# Nanobody variants against an archaeal PemK/MazF family toxin

The target was a type II toxin-antitoxin system PemK/MazF family toxin from Archaea.

Target sequence: MRYVGQHRLIYLWCNILAVKWKNFKTKFKEIWQVDVTYTDTQSHEQKGLRPCLIIKEFKTGYMVLVIPFTGELGAERFPYTTKIEKSKENGLDSDSIALVFQMKSISKKRFKYKRGKISSNKYNNIEIHIKNIFSLM

Starting nanobody, numbered sequentially along the chain: QVQLQESGGGLVQAGGSLRLSCAASGSTVSSRTMGWYRQAPGKEREFVAAILRNGITNYADSVKGRFTISRDNAKNTVYLQMNSLKPEDTAVYYCAVDRSDRFRGRYWGQGTQVTVSS

Co-folded model of the target and the binder:
């Protein structure tokens, strides 16, 4: 897998242009609104913001390991998912499914704003899925 | 179908103030995250402010302390109060309903021009 933040040209560009303007910090268990871009040709709306759970901000200062959420509640039928009900603390607009199997590293450039923080109980459920994915149990 | 209409833009001297309004129809401003974005010539559209369904507000670092987002549920309208304006705030300002629950886009208004002279 190609490591985006390690490419020499991308790294230089981030140091000169993007890093100074994206000097905010994320914290473990926060939920942020993030612009996730992908090329699903079966979707009429290819670009959009979605909530993502913060797992790890890497020491490079601009990449963050996240778990994205979906509002498609039918996704709960897939393995490695967790339902997250909306609450004041997590700042979700609607009940969502955490897609643990879609965990990915995303640039802080794509981060827009913080929504809230996941409850410890729901994080414990997610952690079990993470451990199973990596065979750590 | 959601429709958003921005108003209140204009020309103002640096240090001045403007209040933008976003009247919404087809969606209730209190039931969705509402946001303001801006786009300066030659730049990508950037986040400015959001007000979440639960009332929590968020701001880009560049506008914190100077801009305030609010909503009036009775008028189904979102506001952006902009104080201590700087030339770098010059942009077209867009109101948006931020869809947060899937890979769907959001609804945008037509935009309103804000020009801050030095």
């Amino acid at each position: 897998m190609r490591y985006v933040g390690q490419h020499r040209l991308i790294y230089l560009w981030c140091n000169i242009l993007a890093v100074k303007w994206k000097n905010f910090k994320t914290k473990f268990k926060e939920i942020w609104q993030v612009d996730v871009t992908y090329t699903d040709t079966q979707s009429h709306e290819q670009k959009g913001l979605r909530p993502c759970l913060i797992i790890k901000e890497f020491k490079t200062g601009y990449m963050v390991l996240v778990i994205p959420f979906t509002g498609e509640l039918g996704a709960e039928r897939f393995p490695y998912t967790t339902k997250i009900e909306k609450s004041k603390e997590n700042g979700l607009d609607s009940d969502s499914i955490a897609l643990v199997f879609q965990m990915k590293s995303i640039s802080k450039k794509r981060f827009k704003y913080k929504r809230g923080k996941i409850s410890s109980n729901k994080y414990n459920n997610i952690e079990i899925h993470i451990k199973n994915i990596f065979s750590l149990m | 179908q959601v429709q958003l209409q921005e108003s209140g833009g204009g020309l103002v001297q640096a240090g001045g103030s403007l209040r933008l309004s976003c009247a919404a129809s087809g969606s209730t401003v209190s039931s969705r995250t509402m946001g303001w974005y801006r786009q300066a010539p030659g730049k990508e559209r950037e986040f400015v402010a959001a007000i979440l369904r639960n009332g929590i507000t968020n701001y880009a670092d560049s506008v914190k302390g100077r801009f305030t987002i609010s909503r009036d549920n009775a008028k189904n309208t979102v506001y952006l109060q902009m104080n201590s304006l700087k030339p770098e705030d010059t942009a077209v300002y867009y109101c948006a309903v931020d869809r947060s629950d899937r890979f769907r886009g959001r609804y945008w208004g037509q935009g309103t021009q804000v020009t801050v002279s030095s």

All structures and binding effects described here are model predictions, and experiments might show something different.

## CDR1 and CDR3 positions

The first variant carried T33Y in the binder's CDR1, and its predicted binding was reduced relative to the starting design. Neither molecule could be placed reliably on the target, so no contact explained the effect of the bulkier ring. The starting design remained the incumbent.

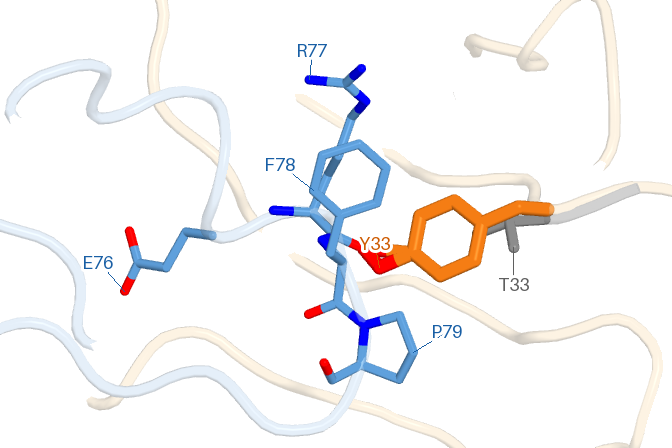
T33Y near target E76, R77, F78 and P79, with the old binder laid onto the new pose, the old side chain in gray, the new one in orange and target residues in blue. Dashes in these pictures mark polar contacts in a single prediction; the description keeps to bonds found in a majority of the models.

Combining N58K in CDR2 with S100R and R104S in CDR3 also reduced predicted binding. The binding mode was still uncertain, and the loss could not be assigned to any one mutation. All three were dropped.

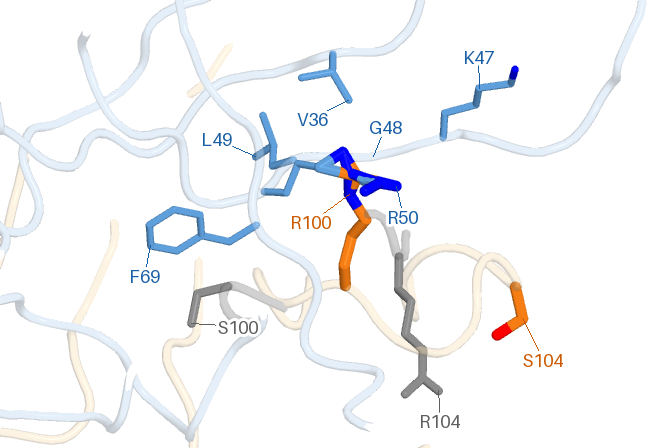
S100R and R104S near target K47, L49, R50 and F69, with the old binder laid onto the new pose.

With R104Y alone, predicted binding was improved. The arginine had had no dependable placement, whereas the tyrosine lay at the fringe of target L49 and R50. A neutral ring plausibly suited a leucine and an arginine better than another positive charge did, although the contact was faint. This variant became the incumbent.

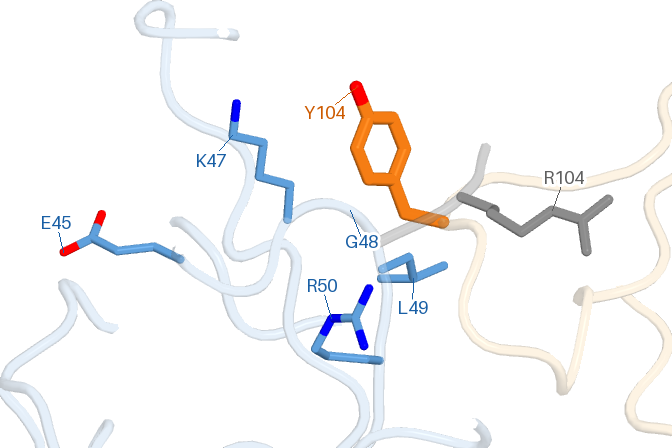
R104Y with target K47, G48, L49 and R50.

F103D, at the adjacent CDR3 position, improved predicted binding and was carried forward. The phenylalanine had made no consistent contact. The aspartate formed a salt bridge with target R50, hydrogen-bonded to T70 and the backbone of G71, and packed against E72. A short carboxylate appeared to use polar partners that a phenyl ring could not.

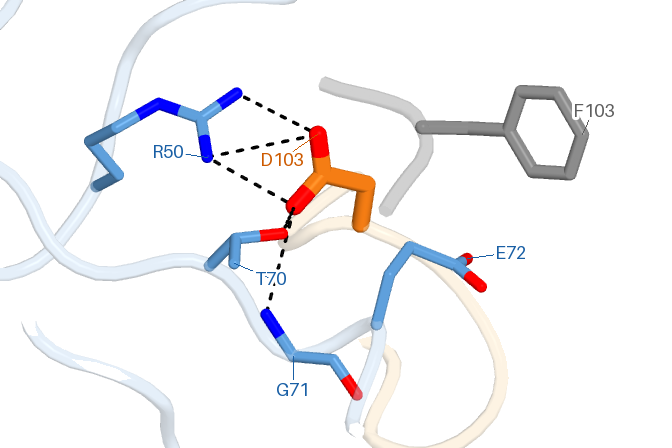
F103D with target R50, T70, G71 and E72.

Predicted binding was reduced by Y104T. In the incumbent, the binder's Y104 had settled against target R50, P51, T70 and G71 and hydrogen-bonded to S96. Threonine only grazed L49, and the nanobody shifted on the target. The small polar side chain probably could not cover the same surface, and tyrosine was kept.

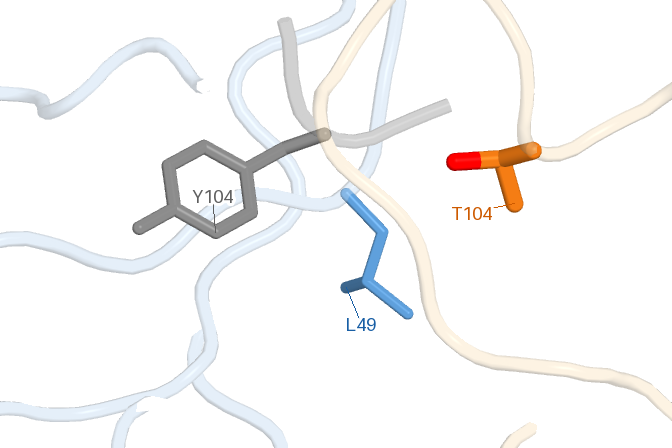
Y104T beside target L49, with the old binder laid onto the new pose.

## CDR2 and CDR3 positions

A variant combining L52W and N54L in CDR2 with D103S in CDR3 showed greatly reduced predicted binding. In the incumbent, L52 packed against target G91, Y113 and R115, N54 hydrogen-bonded to the backbone of K88, and D103 held its polar network around R50. The variant had no reliable binding mode and was discarded. Crowding by tryptophan, loss of the asparagine's hydrogen bond and removal of the aspartate's charge were all possible causes.

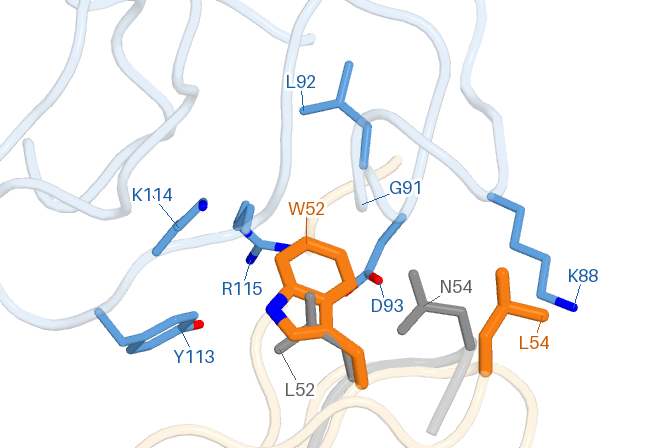
L52W and N54L near target K88, G91, Y113 and R115, with the variant laid onto the earlier design's pose.

The CDR3 mutation D98E improved predicted binding. Like the aspartate, the glutamate formed a salt bridge with target R115 and lay near the similarly charged D93, but it also hydrogen-bonded to Q33. Elsewhere, binder R106 gained a hydrogen bond to the backbone of target L49, and binder T33 lost its packing against Y113. The extra methylene probably brought a new partner within reach while preserving the charge pair. E98 joined the incumbent.

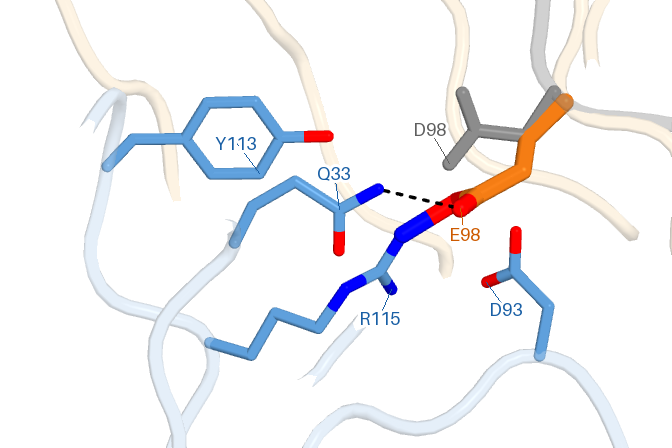
D98E with target Q33, D93, Y113 and R115.

Y104Q greatly reduced predicted binding and was not retained. The tyrosine had covered target R50, P51, F69, T70 and G71 and bonded to S96, while glutamine packed against and hydrogen-bonded to R50 alone. Binder D103 also lost its bond to T70, and binder R53 its salt bridge with D93, despite some new contacts with Y113 and K86. Together with the threonine result, this suggested that position 104 needed nonpolar bulk more than a polar group.

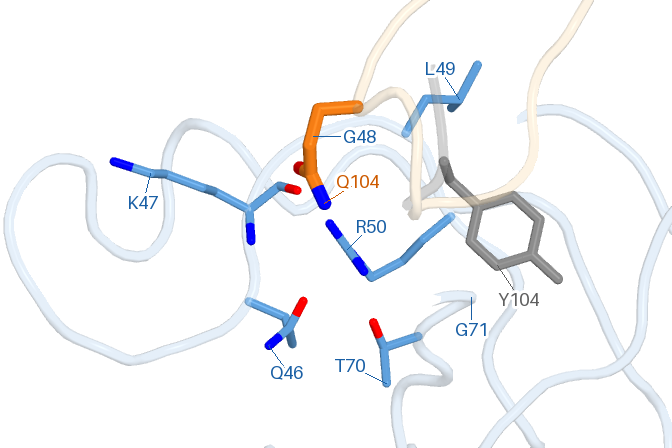
Y104Q with target L49, R50, T70 and G71.

Predicted binding was also greatly reduced by R102W in CDR3, which left the complex without a dependable arrangement. The arginine had only brushed target G71 and E72, so its contacts did not account for so large a loss. Its charge may have suited the acidic E72, or the rigid indole may have disturbed the loop. Arginine stayed.

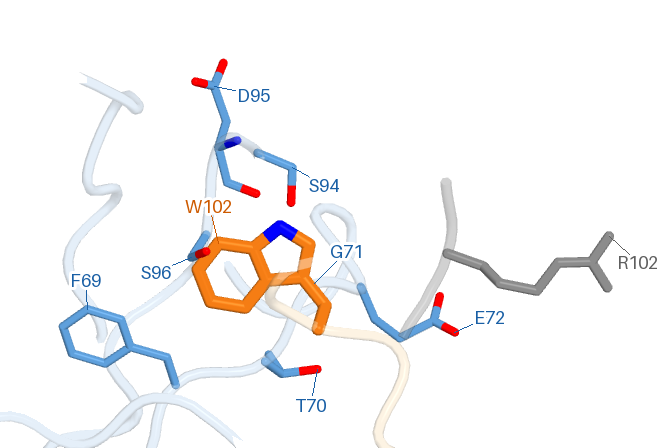
R102W near target G71, E72, S94 and D95, with the variant laid onto the earlier design's pose.

Together, N58F, E98K and S100T greatly reduced predicted binding. In the incumbent, N58 packed against target Y113 and bonded to the backbone of K114, E98 engaged Q33 and R115, and S100 lightly touched S94. The variant could not be positioned with confidence and was dropped. Placing a lysine beside target R115 was a plausible source of repulsion, but its effect was not separated from the other two mutations.

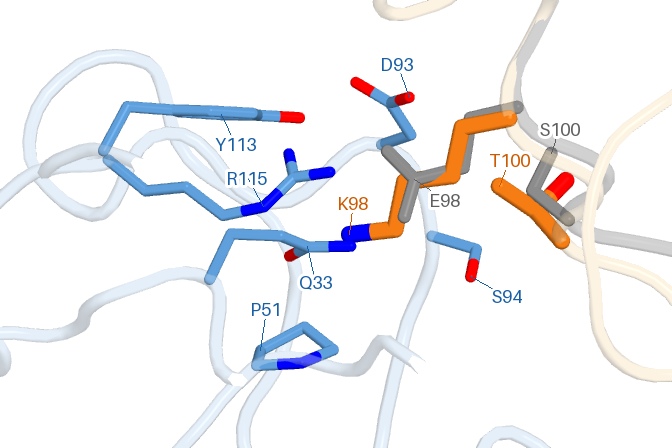
E98K and S100T near target Q33, D93, S94 and R115, with the variant laid onto the earlier design's pose.

## Positions near the target's D93 loop

R32N in CDR1 improved predicted binding and gave a new incumbent. Both side chains made only marginal contact with target D93, so the gain had no direct explanation at this position. Nearby, binder R53 traded its salt bridge with D93 and its bond to the L92 backbone for backbone-mediated hydrogen bonds with D93. Binder E98 gained a bond to Y113 and was no longer close to the negative charge of D93. The benefit may have come from this rearrangement.

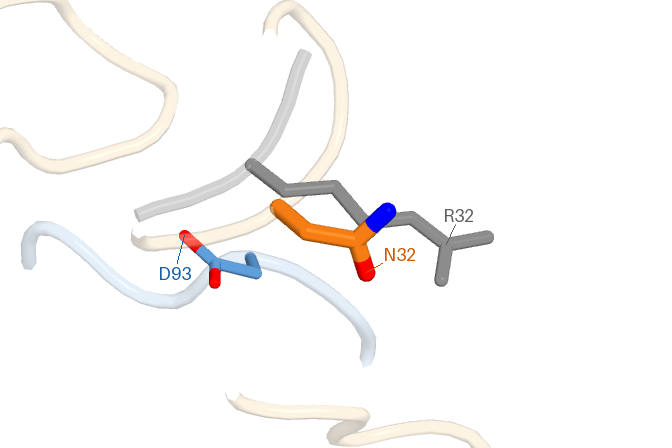
R32N beside target D93.

Predicted binding was essentially unchanged by R53S in CDR2. Both residues packed against target D93 and bonded to it through their own backbone, and serine replaced the arginine's bond to the D93 backbone with one to its side chain. The mutation removed a positive charge near target K86, but framework residue F47 of the binder lost its packing against K112. The shared backbone contact may explain the tolerance. The incumbent kept R53.

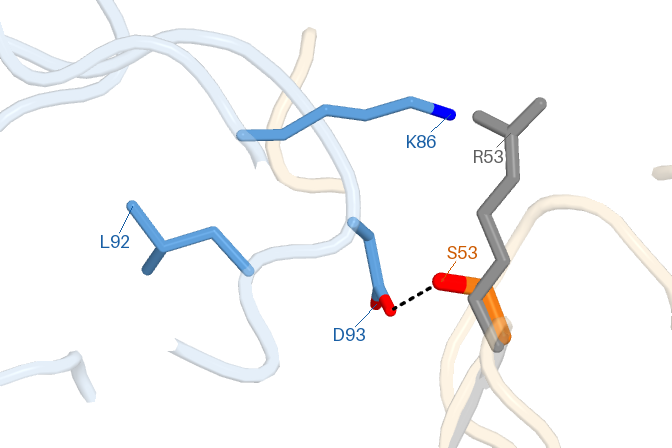
R53S with target K86, L92 and D93.

## Combined mutations across CDR2 and CDR3

When I56R, Y104I and R106A were introduced together, predicted binding was improved. I56 had scarcely reached target R115, whereas R56 hydrogen-bonded to the backbones of K88 and R115. I104 covered less than tyrosine and lacked the bond to S96, but preserved nonpolar packing against R50 and T70. A106 packed against L49, as the arginine had.

Other binder residues adjusted: Y37 gained packing against target K112, E98 gained packing against L49, and R102 formed a salt bridge with E72. The E98 salt bridge with R115 was lost, as were the backbone-mediated bonds from N54 to K88 and from D103 to R50. The reach of R56 was a plausible contributor, but no mutation could be credited individually. All three were carried forward.

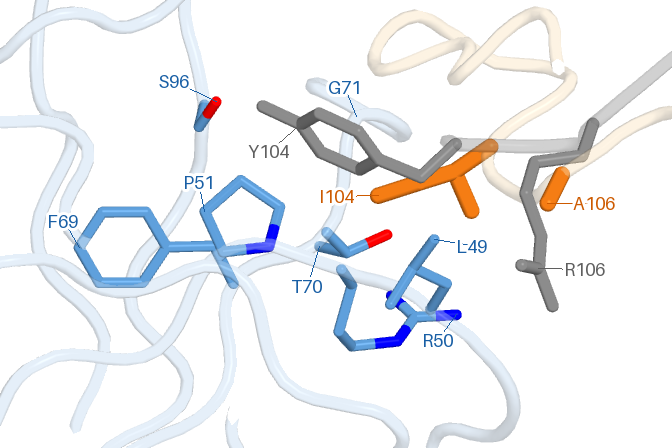
Y104I and R106A with target L49, R50, P51, T70 and S96.

The combination of R56A, N58W and S100K greatly reduced predicted binding, and no trustworthy placement remained. In the incumbent, each of these positions supplied hydrogen bonds: R56 to the backbones of target K88 and R115, N58 to the backbone of K114, and S100 to the side chain and backbone of S94. Alanine could not reach as arginine had, and tryptophan and lysine may have been too large for their sites. The causes could not be separated, and the variant was discarded.

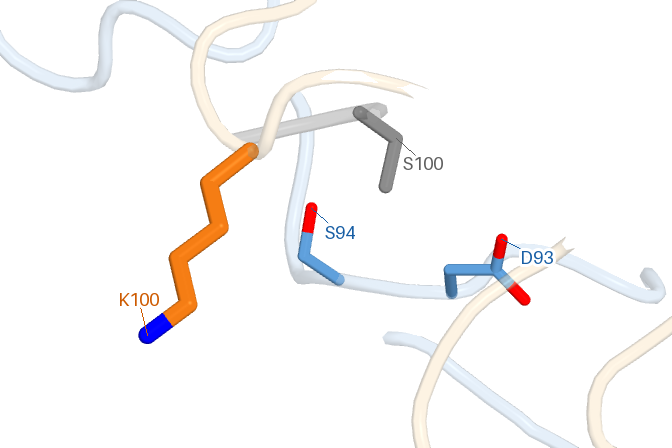
S100K with target D93 and S94.

N54S, D101L and G105A jointly reduced predicted binding. N54 had skimmed target K88 and G91, and serine made no lasting contact. D101 had lightly touched G71 and S94, while L101 bonded to R50 through its backbone. A105 packed against G48 and L49, where glycine had only grazed L49.

The nanobody shifted, however. Binder S100 exchanged its bond to S94 for backbone bonds to R50 and T70, R102 lost its salt bridge with E72, and I104 no longer packed against R50. The new contacts apparently did not compensate, and the incumbent stood.

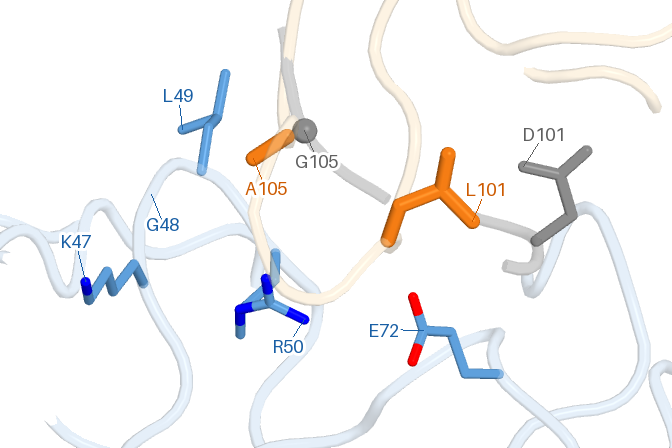
D101L and G105A near target G48, L49, R50 and E72, with the old binder laid onto the new pose.

## Positions facing target R115

T33V in CDR1 greatly reduced predicted binding and was rejected. The threonine hydrogen-bonded to target D93 and R115, with a further backbone bond to D93, whereas the valine variant had no reliable binding mode. Because the two residues are nearly the same size, the result pointed to the hydroxyl between these charged partners. The earlier tyrosine result was compatible with also needing a short side chain, though it came from a design of uncertain placement.

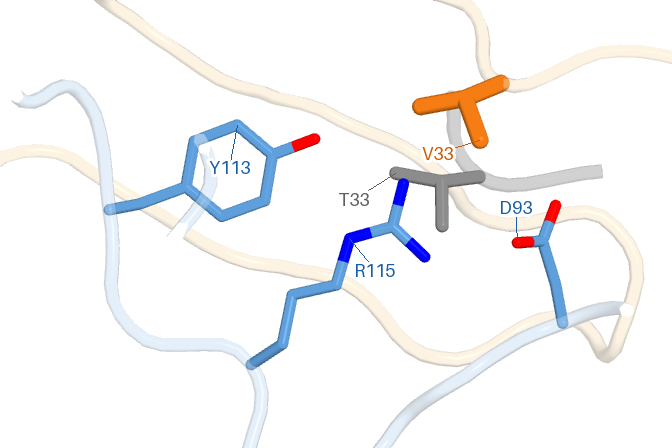
T33V with target D93, Y113 and R115.

With L52P in CDR2, predicted binding was reduced, and leucine was kept. L52 had packed against target G91, Y113 and R115, but proline only brushed D93 and R115. Binder R56 and N58 lost their bonds to the backbones of R115 and K114, and S100 lost its bond to S94. Proline probably filled the site less well and may have distorted the loop.

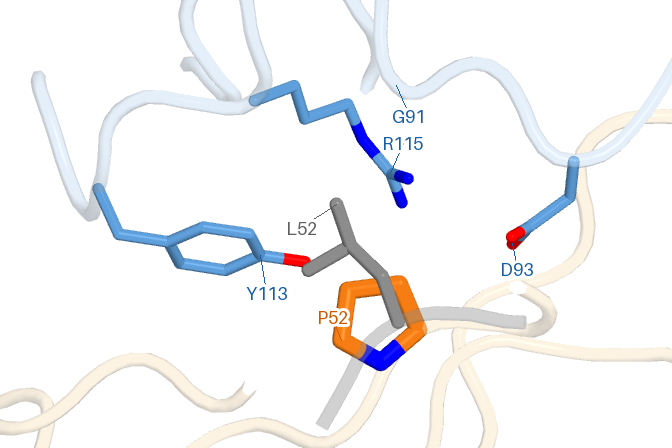
L52P with target G91, D93, Y113 and R115.

## What the predictions favor

The best design carried R32N, I56R, D98E, F103D, R104I (by way of tyrosine) and R106A. Its predicted binding was greatly improved over the start, and its interface was modelled with confidence.

Sequence of the best design: QVQLQESGGGLVQAGGSLRLSCAASGSTVSSNTMGWYRQAPGKEREFVAAILRNGRTNYADSVKGRFTISRDNAKNTVYLQMNSLKPEDTAVYYCAVERSDRDIGAYWGQGTQVTVSS

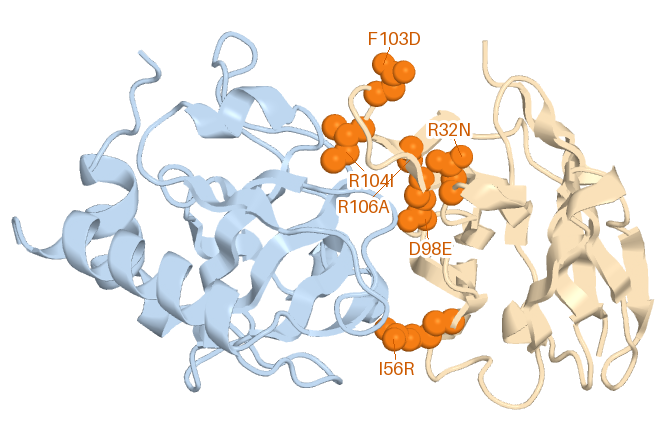
The whole final complex, with the target in pale blue, the binder in pale orange and side chains that differ from the start as orange spheres.

Around target K112 to R115, the predictions favored nonpolar packing bordered by hydrogen bonds. Binder Y37, F47, A50 and L52 supplied the packing, while R56 and N58 bonded to the target backbone. Glutamate was preferred to aspartate at binder position 98, where it reached Q33 and Y113. At the target's D93 and S94, the favored partners were short hydroxyl side chains, binder T33 and S100, with direct evidence for T33. Asparagine was preferred to arginine at position 32, and position 53 accepted arginine or serine.

Around target L49, R50 and T70 to E72, the predictions favored a substantial hydrophobic or aromatic residue at binder position 104 and arginine at 102, opposite E72. Aspartate was preferred to phenylalanine at 103, although it was not among the main contacts of the best design.

The substitutions to avoid were valine or tyrosine at binder position 33, proline at 52, tryptophan at 102, and threonine or glutamine at 104. Aromatic residues at 52 or 58, lysine at 98 and larger residues at 100 appeared only in combinations with reduced predicted binding, so they were suspect but not individually ruled out.